The target was the ATP-dependent Clp protease adapter protein ClpS from a Deltaproteobacteria bacterium.

Target sequence: MQMASGGKKDNNRRDGERKEGIGVLEREKVNTKRPKLYRVILHNDDYTTQEFVTHVLVLFFHKSPTEAAHLMLQAHMTGIATIGVYTKDIAESKVNKVMDYARENEHPLLLSMEPDE

Starting antibody Fv, numbered sequentially along each chain: VH: DVQLQESGPSLVKPSQTLSLTCSVTGDSVRNNNWSWIRKFPGNRLEYMGFVLRNGDTRYNPSLKSRISITRDTSKNQYYLDLNSVTTEDTATYYCANHGGRYWGQGTLVTVSA VL: DIVLTQSPATLSVTPGNSVSLSCRASQSVSSGLHWYQQKSHESPRLLIKYATISVSGIPSRFSGSGSGTDFTLSINSVETEDFGMYFCQQLFLLPWTFGGGTKLEIK

Structure prediction before any mutation:
Amino acid sequence: MQMASGGKKDNNRRDGERKEGIGVLEREKVNTKRPKLYRVILHNDDYTTQEFVTHVLVLFFHKSPTEAAHLMLQAHMTGIATIGVYTKDIAESKVNKVMDYARENEHPLLLSMEPDE
Amino acid sequence: DVQLQESGPSLVKPSQTLSLTCSVTGDSVRNNNWSWIRKFPGNRLEYMGFVLRNGDTRYNPSLKSRISITRDTSKNQYYLDLNSVTTEDTATYYCANHGGRYWGQGTLVTVSA
Amino acid sequence: DIVLTQSPATLSVTPGNSVSLSCRASQSVSSGLHWYQQKSHESPRLLIKYATISVSGIPSRFSGSGSGTDFTLSINSVETEDFGMYFCQQLFLLPWTFGGGTKLEIK
Repeated sequence: MQMASGGKKDNNRRDGERKEGIGVLEREKVNTKRPKLYRVILHNDDYTTQEFVTHVLVLFFHKSPTEAAHLMLQAHMTGIATIGVYTKDIAESKVNKVMDYARENEHPLLLSMEPDE
Repeated sequence: DVQLQESGPSLVKPSQTLSLTCSVTGDSVRNNNWSWIRKFPGNRLEYMGFVLRNGDTRYNPSLKSRISITRDTSKNQYYLDLNSVTTEDTATYYCANHGGRYWGQGTLVTVSA
Repeated sequence: DIVLTQSPATLSVTPGNSVSLSCRASQSVSSGLHWYQQKSHESPRLLIKYATISVSGIPSRFSGSGSGTDFTLSINSVETEDFGMYFCQQLFLLPWTFGGGTKLEIK
């Protein structure tokens, strides 16, 4: 039952005849499986050191030291910074891990999530 | 040492705009993210939104385009505007910093014809 | 939105006894949970931030525990000024939400 067609084909560059199997829901109508995305938000606070913030961004979000410093300064100057955009499960896992890590190191660092709409 | 004080009308008619002011002393409004929270009859609290240090905002989706939070750094104040109110907007309105350490005393606003 | 369910809705206690108030989240909020006290005709007062961290100036008889979905506020040797409402708030997922409250009253 799936099907589609190639046509509307369009494609999005994917072939219309592919044997479906796992990718049955792909494209459009059939590309209906785009996951909803969430922004992970770094909040400014008065107690977490700038060094710890940049450390967390490098360690858990794989930012370069330069990009981590930029995000830390953005949060300081504007009140928040968007660290990245992820599927819901990945964002929740990263926020959980980082928040647990911060508390183990006695920092009141706040991360939160919001829909990326 | 930081103190917040709400001011504004206690009675607003349906379909009007509810406008409140929060006056901040002991800190500059530029130095924090500032929020509005309301408490309905029956003790239900709702986080309405906050304004960031750079003036940008985040709003509770339940309030959609009815809410506006703004600030005036020269007066050291920030504001709530809530458009098109109904009796369901009757509540005590609080200003607070977004971290919850500092709260105003709250002001009861009744929406009634 | 994340729903926070506080129980019991009302807790009657004789001063001097200890109590525990529960907050349960509909999904994990990690340690992103605050506890507030609100007495009649007052604004909320932050007691515990981030589930377990005591706020300066709050009596040591208040303590918080928990992570994930189940959180507890403990009050050792309740005093008469402790009666009032207690709310939890999650700060993990916007929009931030509050629990429905627990009323602590004299038995």

All structures were models, and every effect on binding was predicted from the modelled interface rather than measured.

The first step was VL Leu93His, in CDR-L3, and it gave a much poorer predicted binder. The leucine had rested against Tyr38 and Met113, on strands of the target, whereas the histidine variant could not be placed with confidence. An aromatic ring and a methionine make a greasy surface, which probably suited leucine better than a rigid, polar imidazole. The starting design remained the parent.

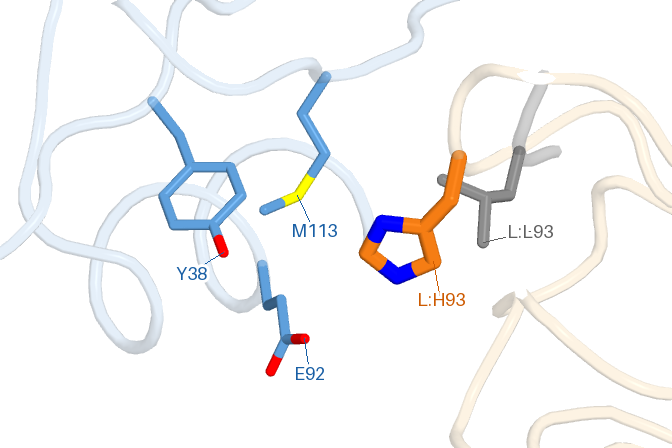
VL Leu93His is shown with target Tyr38, Glu92 and Met113, with the old side chain gray, the new one orange and the target's residues blue. These views use one predicted model apiece and draw its polar contacts as dashes; the discussion ignores those that don't recur across predictions.

VL Ser30Thr, in CDR-L1, lowered the predicted affinity. The serine had lain against Asn96 on a target helix, and no reliable pose emerged with threonine. The change kept the hydroxyl and added only a methyl group, so the branch may have been awkward this close to the helix, although the contacts did not establish that.

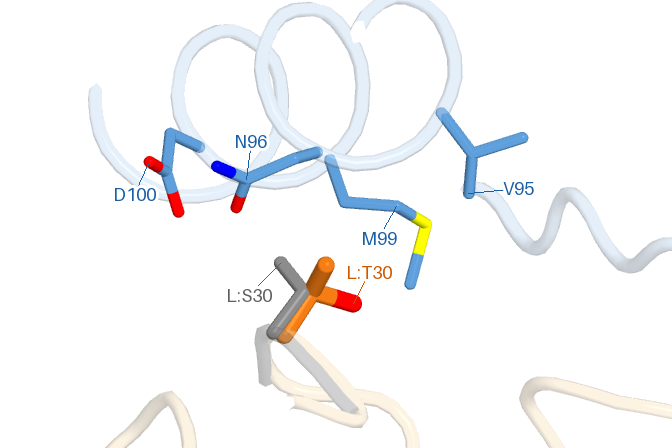
VL Ser30Thr is shown beside target Val95, Asn96, Met99 and Asp100.

Next came VL Leu91Gly in CDR-L3, which the calculation strongly disfavored. The leucine had made a hydrophobic contact with Leu110, in a target loop, and without it the docking became uncertain. Glycine removes the whole side chain and frees the backbone, so it plausibly cost both the contact and some of the order in CDR-L3.

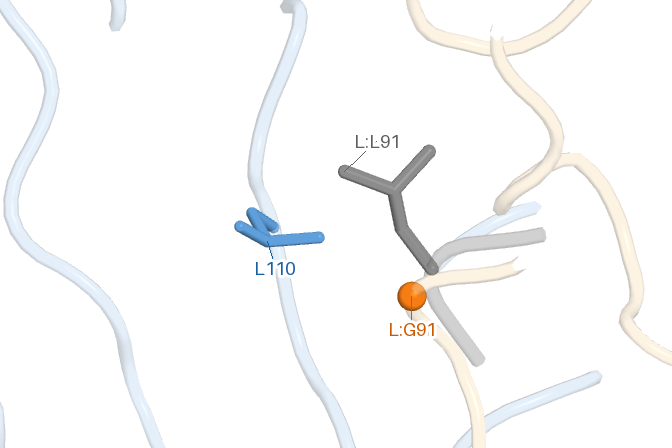
VL Leu91Gly is shown with target Leu110.

VL Trp96Leu, further along the same loop, was predicted to be very damaging. The indole had covered target His43 and Leu110, bridging a strand and a loop, and the leucine variant had no dependable binding mode. Leucine is still hydrophobic, but it was probably too small to reach across both residues as the broad, flat ring had.

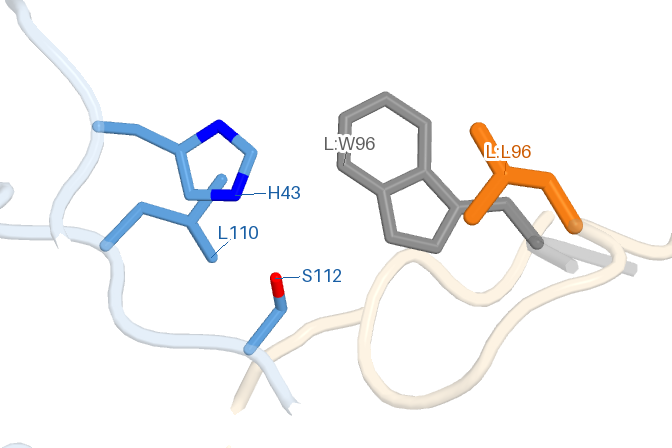
VL Trp96Leu is shown with target His43, Leu110 and Ser112.

The following step tried VL Leu91Ile, and predicted affinity was far lower. The model no longer settled on a pose, so nothing could be said about whether isoleucine reached target Leu110. The two isomers have the same size and similar hydrophobicity, but isoleucine branches next to the backbone. Together with the glycine result, this suggested that the site depended on the particular shape of leucine.

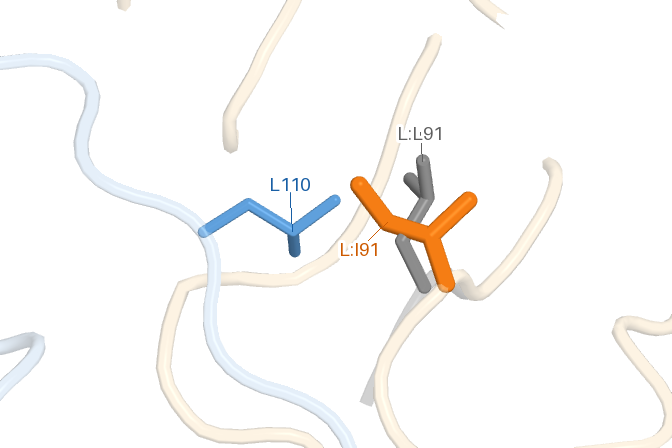
VL Leu91Ile is shown against target Leu110.

VH Arg53Lys, in CDR-H2, produced a better predicted binder and became the parent. The arginine had hydrogen-bonded to the backbone of target His76, made a main-chain hydrogen bond with Thr78, and lain along Thr78 and Gly79, where a helix ends. Lysine kept all of this, so the contacts did not explain the gain. Exposed carbonyls at a helix end generally welcome a positive group, and the slimmer lysine may simply have supplied one more comfortably.

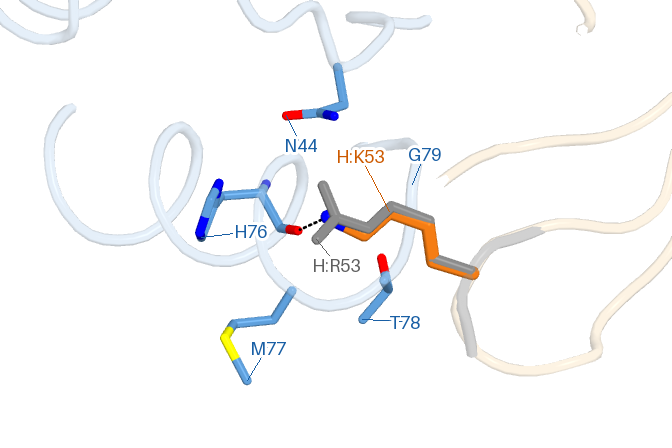
VH Arg53Lys is shown with target Asn44, His76, Met77, Thr78 and Gly79.

On this new parent, VL Ser31Tyr in CDR-L1 was predicted to be strongly deleterious. The serine only grazed Met99 and Arg103 on the target helix, though in the starting model it had hydrogen-bonded to Arg103. With tyrosine, the arrangement of the complex was left in doubt. A light contact need not mean spare room, and the large ring may have crowded the helix.

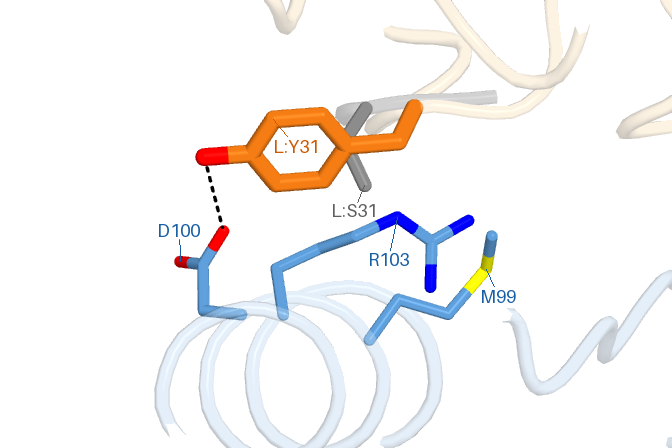
VL Ser31Tyr is shown near target Met99, Asp100 and Arg103.

The calculation heavily disfavored VL Trp96Gln. In place of the indole's contacts with target His43 and Leu110, there was no trustworthy pose to inspect. Glutamine can donate a hydrogen bond, as tryptophan can, but offers little nonpolar surface. Since neither a smaller hydrophobic residue nor a smaller polar one had served, the large aromatic face was probably what mattered.

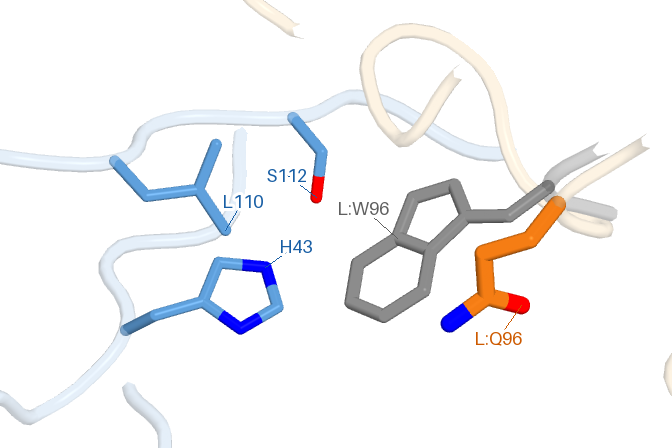
VL Trp96Gln is shown with target His43, Leu110 and Ser112.

With VH Lys53Tyr, the design was a far poorer predicted binder. Lysine had bonded to the backbone of target His76 and Thr78 while lying against Thr78 and Gly79, and the tyrosine variant did not dock convincingly. Arginine and lysine had both fitted here, and both carry a positive charge on a flexible stalk. A stiff, neutral ring presumably could not follow the same path to the helix end.

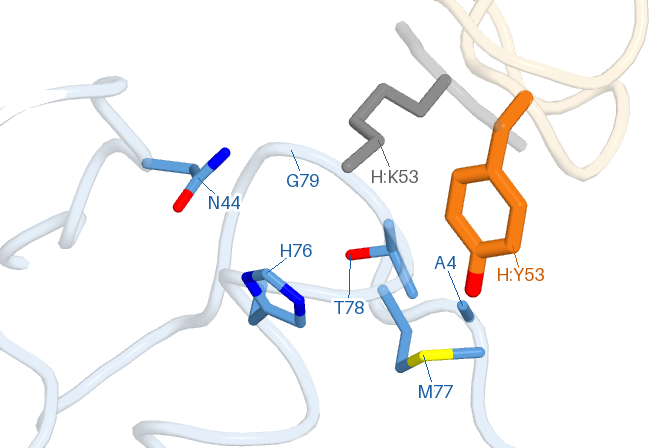
VH Lys53Tyr is shown with target Ala4, Asn44, His76, Met77, Thr78 and Gly79.

VL Tyr50Phe, in CDR-L2, was predicted to be highly advantageous and was carried forward. The tyrosine had nestled against target Met99, Arg103, Pro108 and Leu110, with a hydrogen bond to the backbone of Pro108. Phenylalanine gave up that bond but kept the ring contacts. Elsewhere, target Ser112 gained hydrogen bonds from the backbone of VL Leu91 and from VL Trp96. The patch under the ring was largely nonpolar, and losing the hydroxyl may have let the light chain seat better against the nearby strand. A modelled hydrogen bond, it seemed, was not necessarily worth keeping.

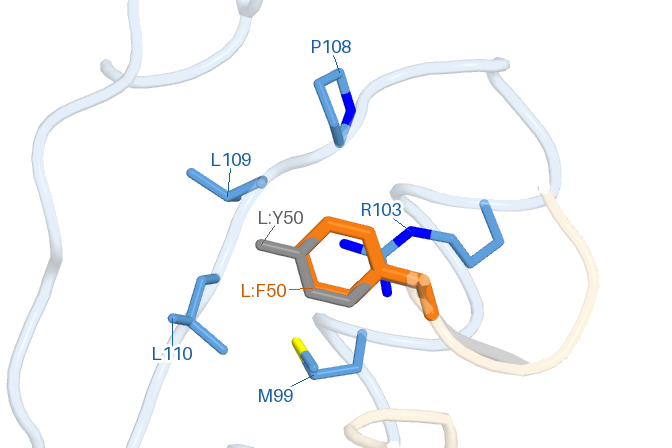
VL Tyr50Phe is shown among target Met99, Arg103, Pro108, Leu109 and Leu110.

Predicted affinity was higher with VH Asn33Val, in CDR-H1, and this variant became the parent. The asparagine had touched target Gly79 and hydrogen-bonded to its backbone, whereas valine only brushed Thr78 and Gly79. CDR-H2 adjusted as well. VH Lys53 exchanged its contact with target Gly79 for one with Met77, and VH Asn54 lost its main-chain bond to Thr78. The contacts alone hardly accounted for an improvement, but valine may have been cheaper to bury than an amide, or may have supported the neighboring loop better.

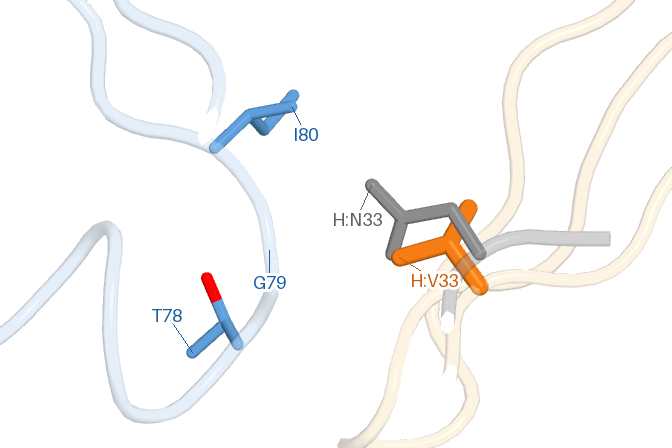
VH Asn33Val is shown near target Thr78, Gly79 and Ile80.

VL Gly32Arg, in CDR-L1, was predicted to be severely damaging. The glycine had been in marginal contact with target Met99. Arginine pressed against Met99 and Leu110 and hydrogen-bonded to the backbone of Leu109, but the pose moved. VL Ser30 came away from target Asn96, VL Phe50 came away from Arg103, and the backbone of VL Leu91 lost its bond to Ser112. The long side chain apparently made its own contacts by displacing more valuable ones.

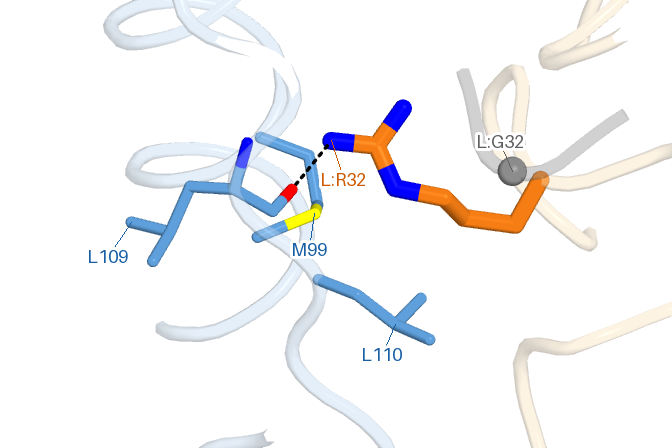
VL Gly32Arg is shown with target Met99, Leu109 and Leu110.

VH Val33Thr gave a poorer predicted binder than its parent. Valine had skimmed target Thr78 and Gly79, and threonine kept only the faint contact with Gly79, while VH Leu52 picked up a contact with that glycine. Threonine has nearly the shape of valine, with a hydroxyl in place of a methyl, and it made no hydrogen bond to the target. Valine had now outdone both polar residues, which pointed to a preference for nonpolar character here.

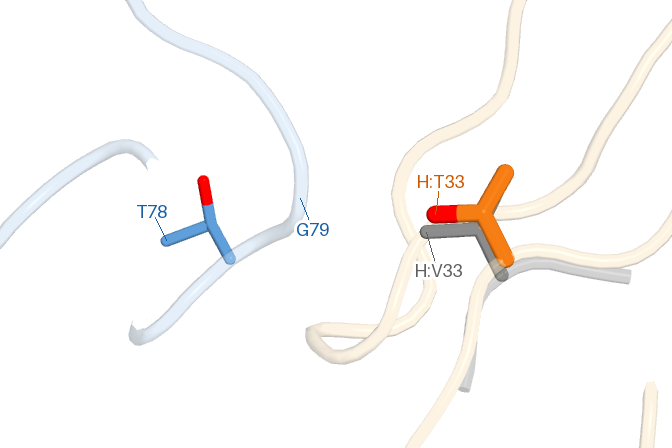
VH Val33Thr is shown beside target Thr78 and Gly79.

The change VL Leu93Met was predicted to be neutral, and the parent was kept. Methionine lay against target Tyr38 and Met113 just as leucine had. Set beside the histidine result, this suggested that the position needed a nonpolar, adaptable side chain but was fairly indifferent to its branching.

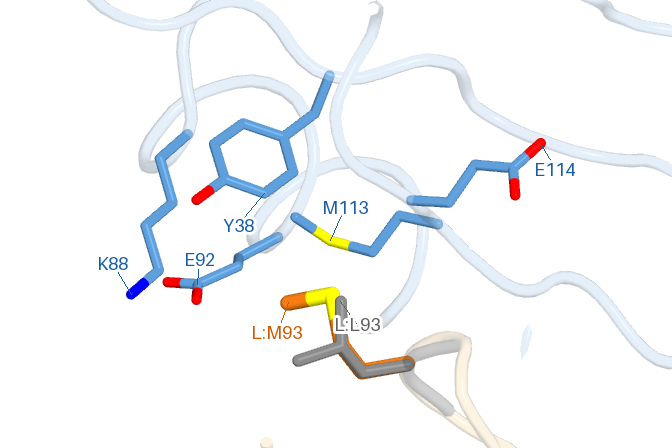
VL Leu93Met is shown with target Tyr38, Lys88, Glu92, Met113 and Glu114.

VL Ile53Val, in CDR-L2, left predicted affinity essentially unchanged and was not adopted. Both side chains made only glancing contact with target Arg103. The position lay at the rim of the interface, where removing one carbon probably gave up very little buried surface.

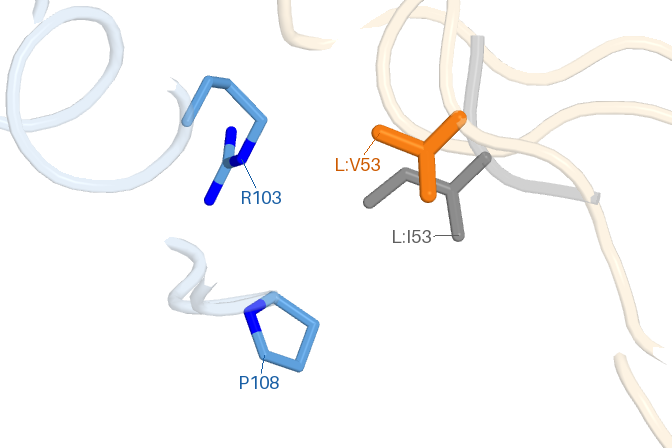
VL Ile53Val is shown near target Arg103 and Pro108.

VL Ile53Asp was predicted to be tolerated, with no advantage over the parent. A carboxylate near target Arg103 might have formed a salt bridge, but the aspartate stayed at the same slight contact as isoleucine. With both size and charge making little difference, this position seemed to contribute little to the interface.

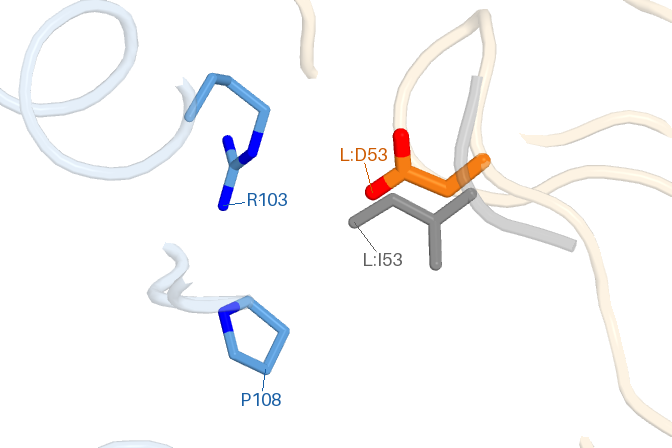
VL Ile53Asp is shown with target Arg103 and Pro108.

VH Arg58Gly, in CDR-H2, was strongly disfavored by the calculation. The arginine had formed a salt bridge with target Glu114, despite lying near the like charge of Arg39. With glycine the bridge was gone, the pose shifted, and the residue had only fleeting contact with Met1 and Met3 at the target's N terminus. The ion pair had probably helped to fix the Fv's orientation and outweighed the repulsion, although glycine could also have loosened the backbone.

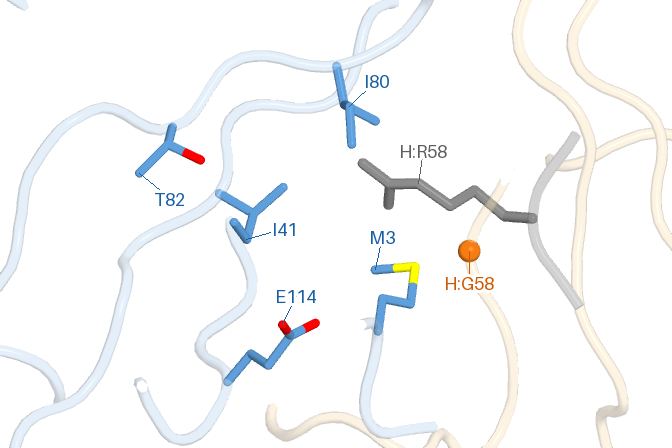
VH Arg58Gly is shown with target Met3, Ile41, Ile80, Thr82 and Glu114.

The best design of the run carried VH Asn33Val, VH Arg53Lys and VL Tyr50Phe. It was a much better predicted binder than the starting Fv, and its interface was modelled with confidence.

Final sequence: VH: DVQLQESGPSLVKPSQTLSLTCSVTGDSVRNNVWSWIRKFPGNRLEYMGFVLKNGDTRYNPSLKSRISITRDTSKNQYYLDLNSVTTEDTATYYCANHGGRYWGQGTLVTVSA VL: DIVLTQSPATLSVTPGNSVSLSCRASQSVSSGLHWYQQKSHESPRLLIKFATISVSGIPSRFSGSGSGTDFTLSINSVETEDFGMYFCQQLFLLPWTFGGGTKLEIK

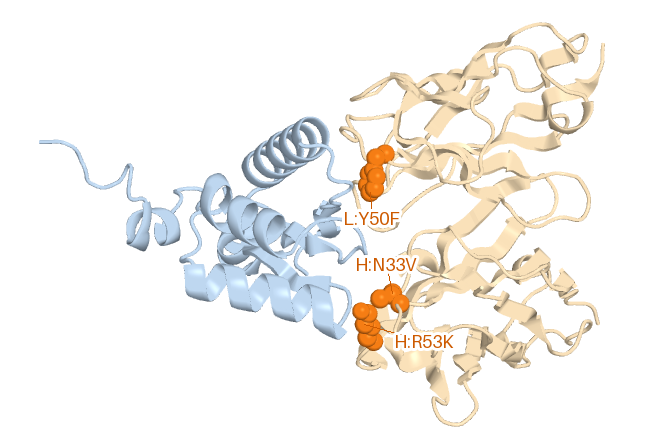
The whole final complex is shown with the target pale blue, the binder pale orange and the side chains that differ from the start as orange spheres.

Taken together, the predictions favored a closely fitted, largely hydrophobic light-chain surface centered on target Leu110 and the strand that follows it. That meant leucine at VL 91, tryptophan at VL 96 spanning target His43 and Leu110, and leucine or methionine at VL 93 against target Tyr38 and Met113. At VL 50, phenylalanine was much preferred to tyrosine over target Arg103, Pro108 and Leu110. In the final model, VL Phe92 and VL Leu94 also made main-chain hydrogen bonds with target Met113, and VH His98 bonded to target His43, but these positions were never varied.

On the heavy chain, the calculation favored a flexible positive residue, preferably lysine, at VH 53 beside the helix end at target His76 to Thr78. It also preferred the small, nonpolar valine at VH 33 and the arginine at VH 58 that paired with target Glu114.

The changes to avoid, by these predictions, were added bulk at VL 30 to 32, any loss of the side-chain shapes at VL 91 and VL 96, a polar ring at VL 93, an aromatic ring at VH 53 and removal of the VH 58 side chain. VL 53 accepted each residue tried. The predicted gains all came from modest substitutions that added no bulk, two of which gave up a hydrogen bond for a less polar side chain.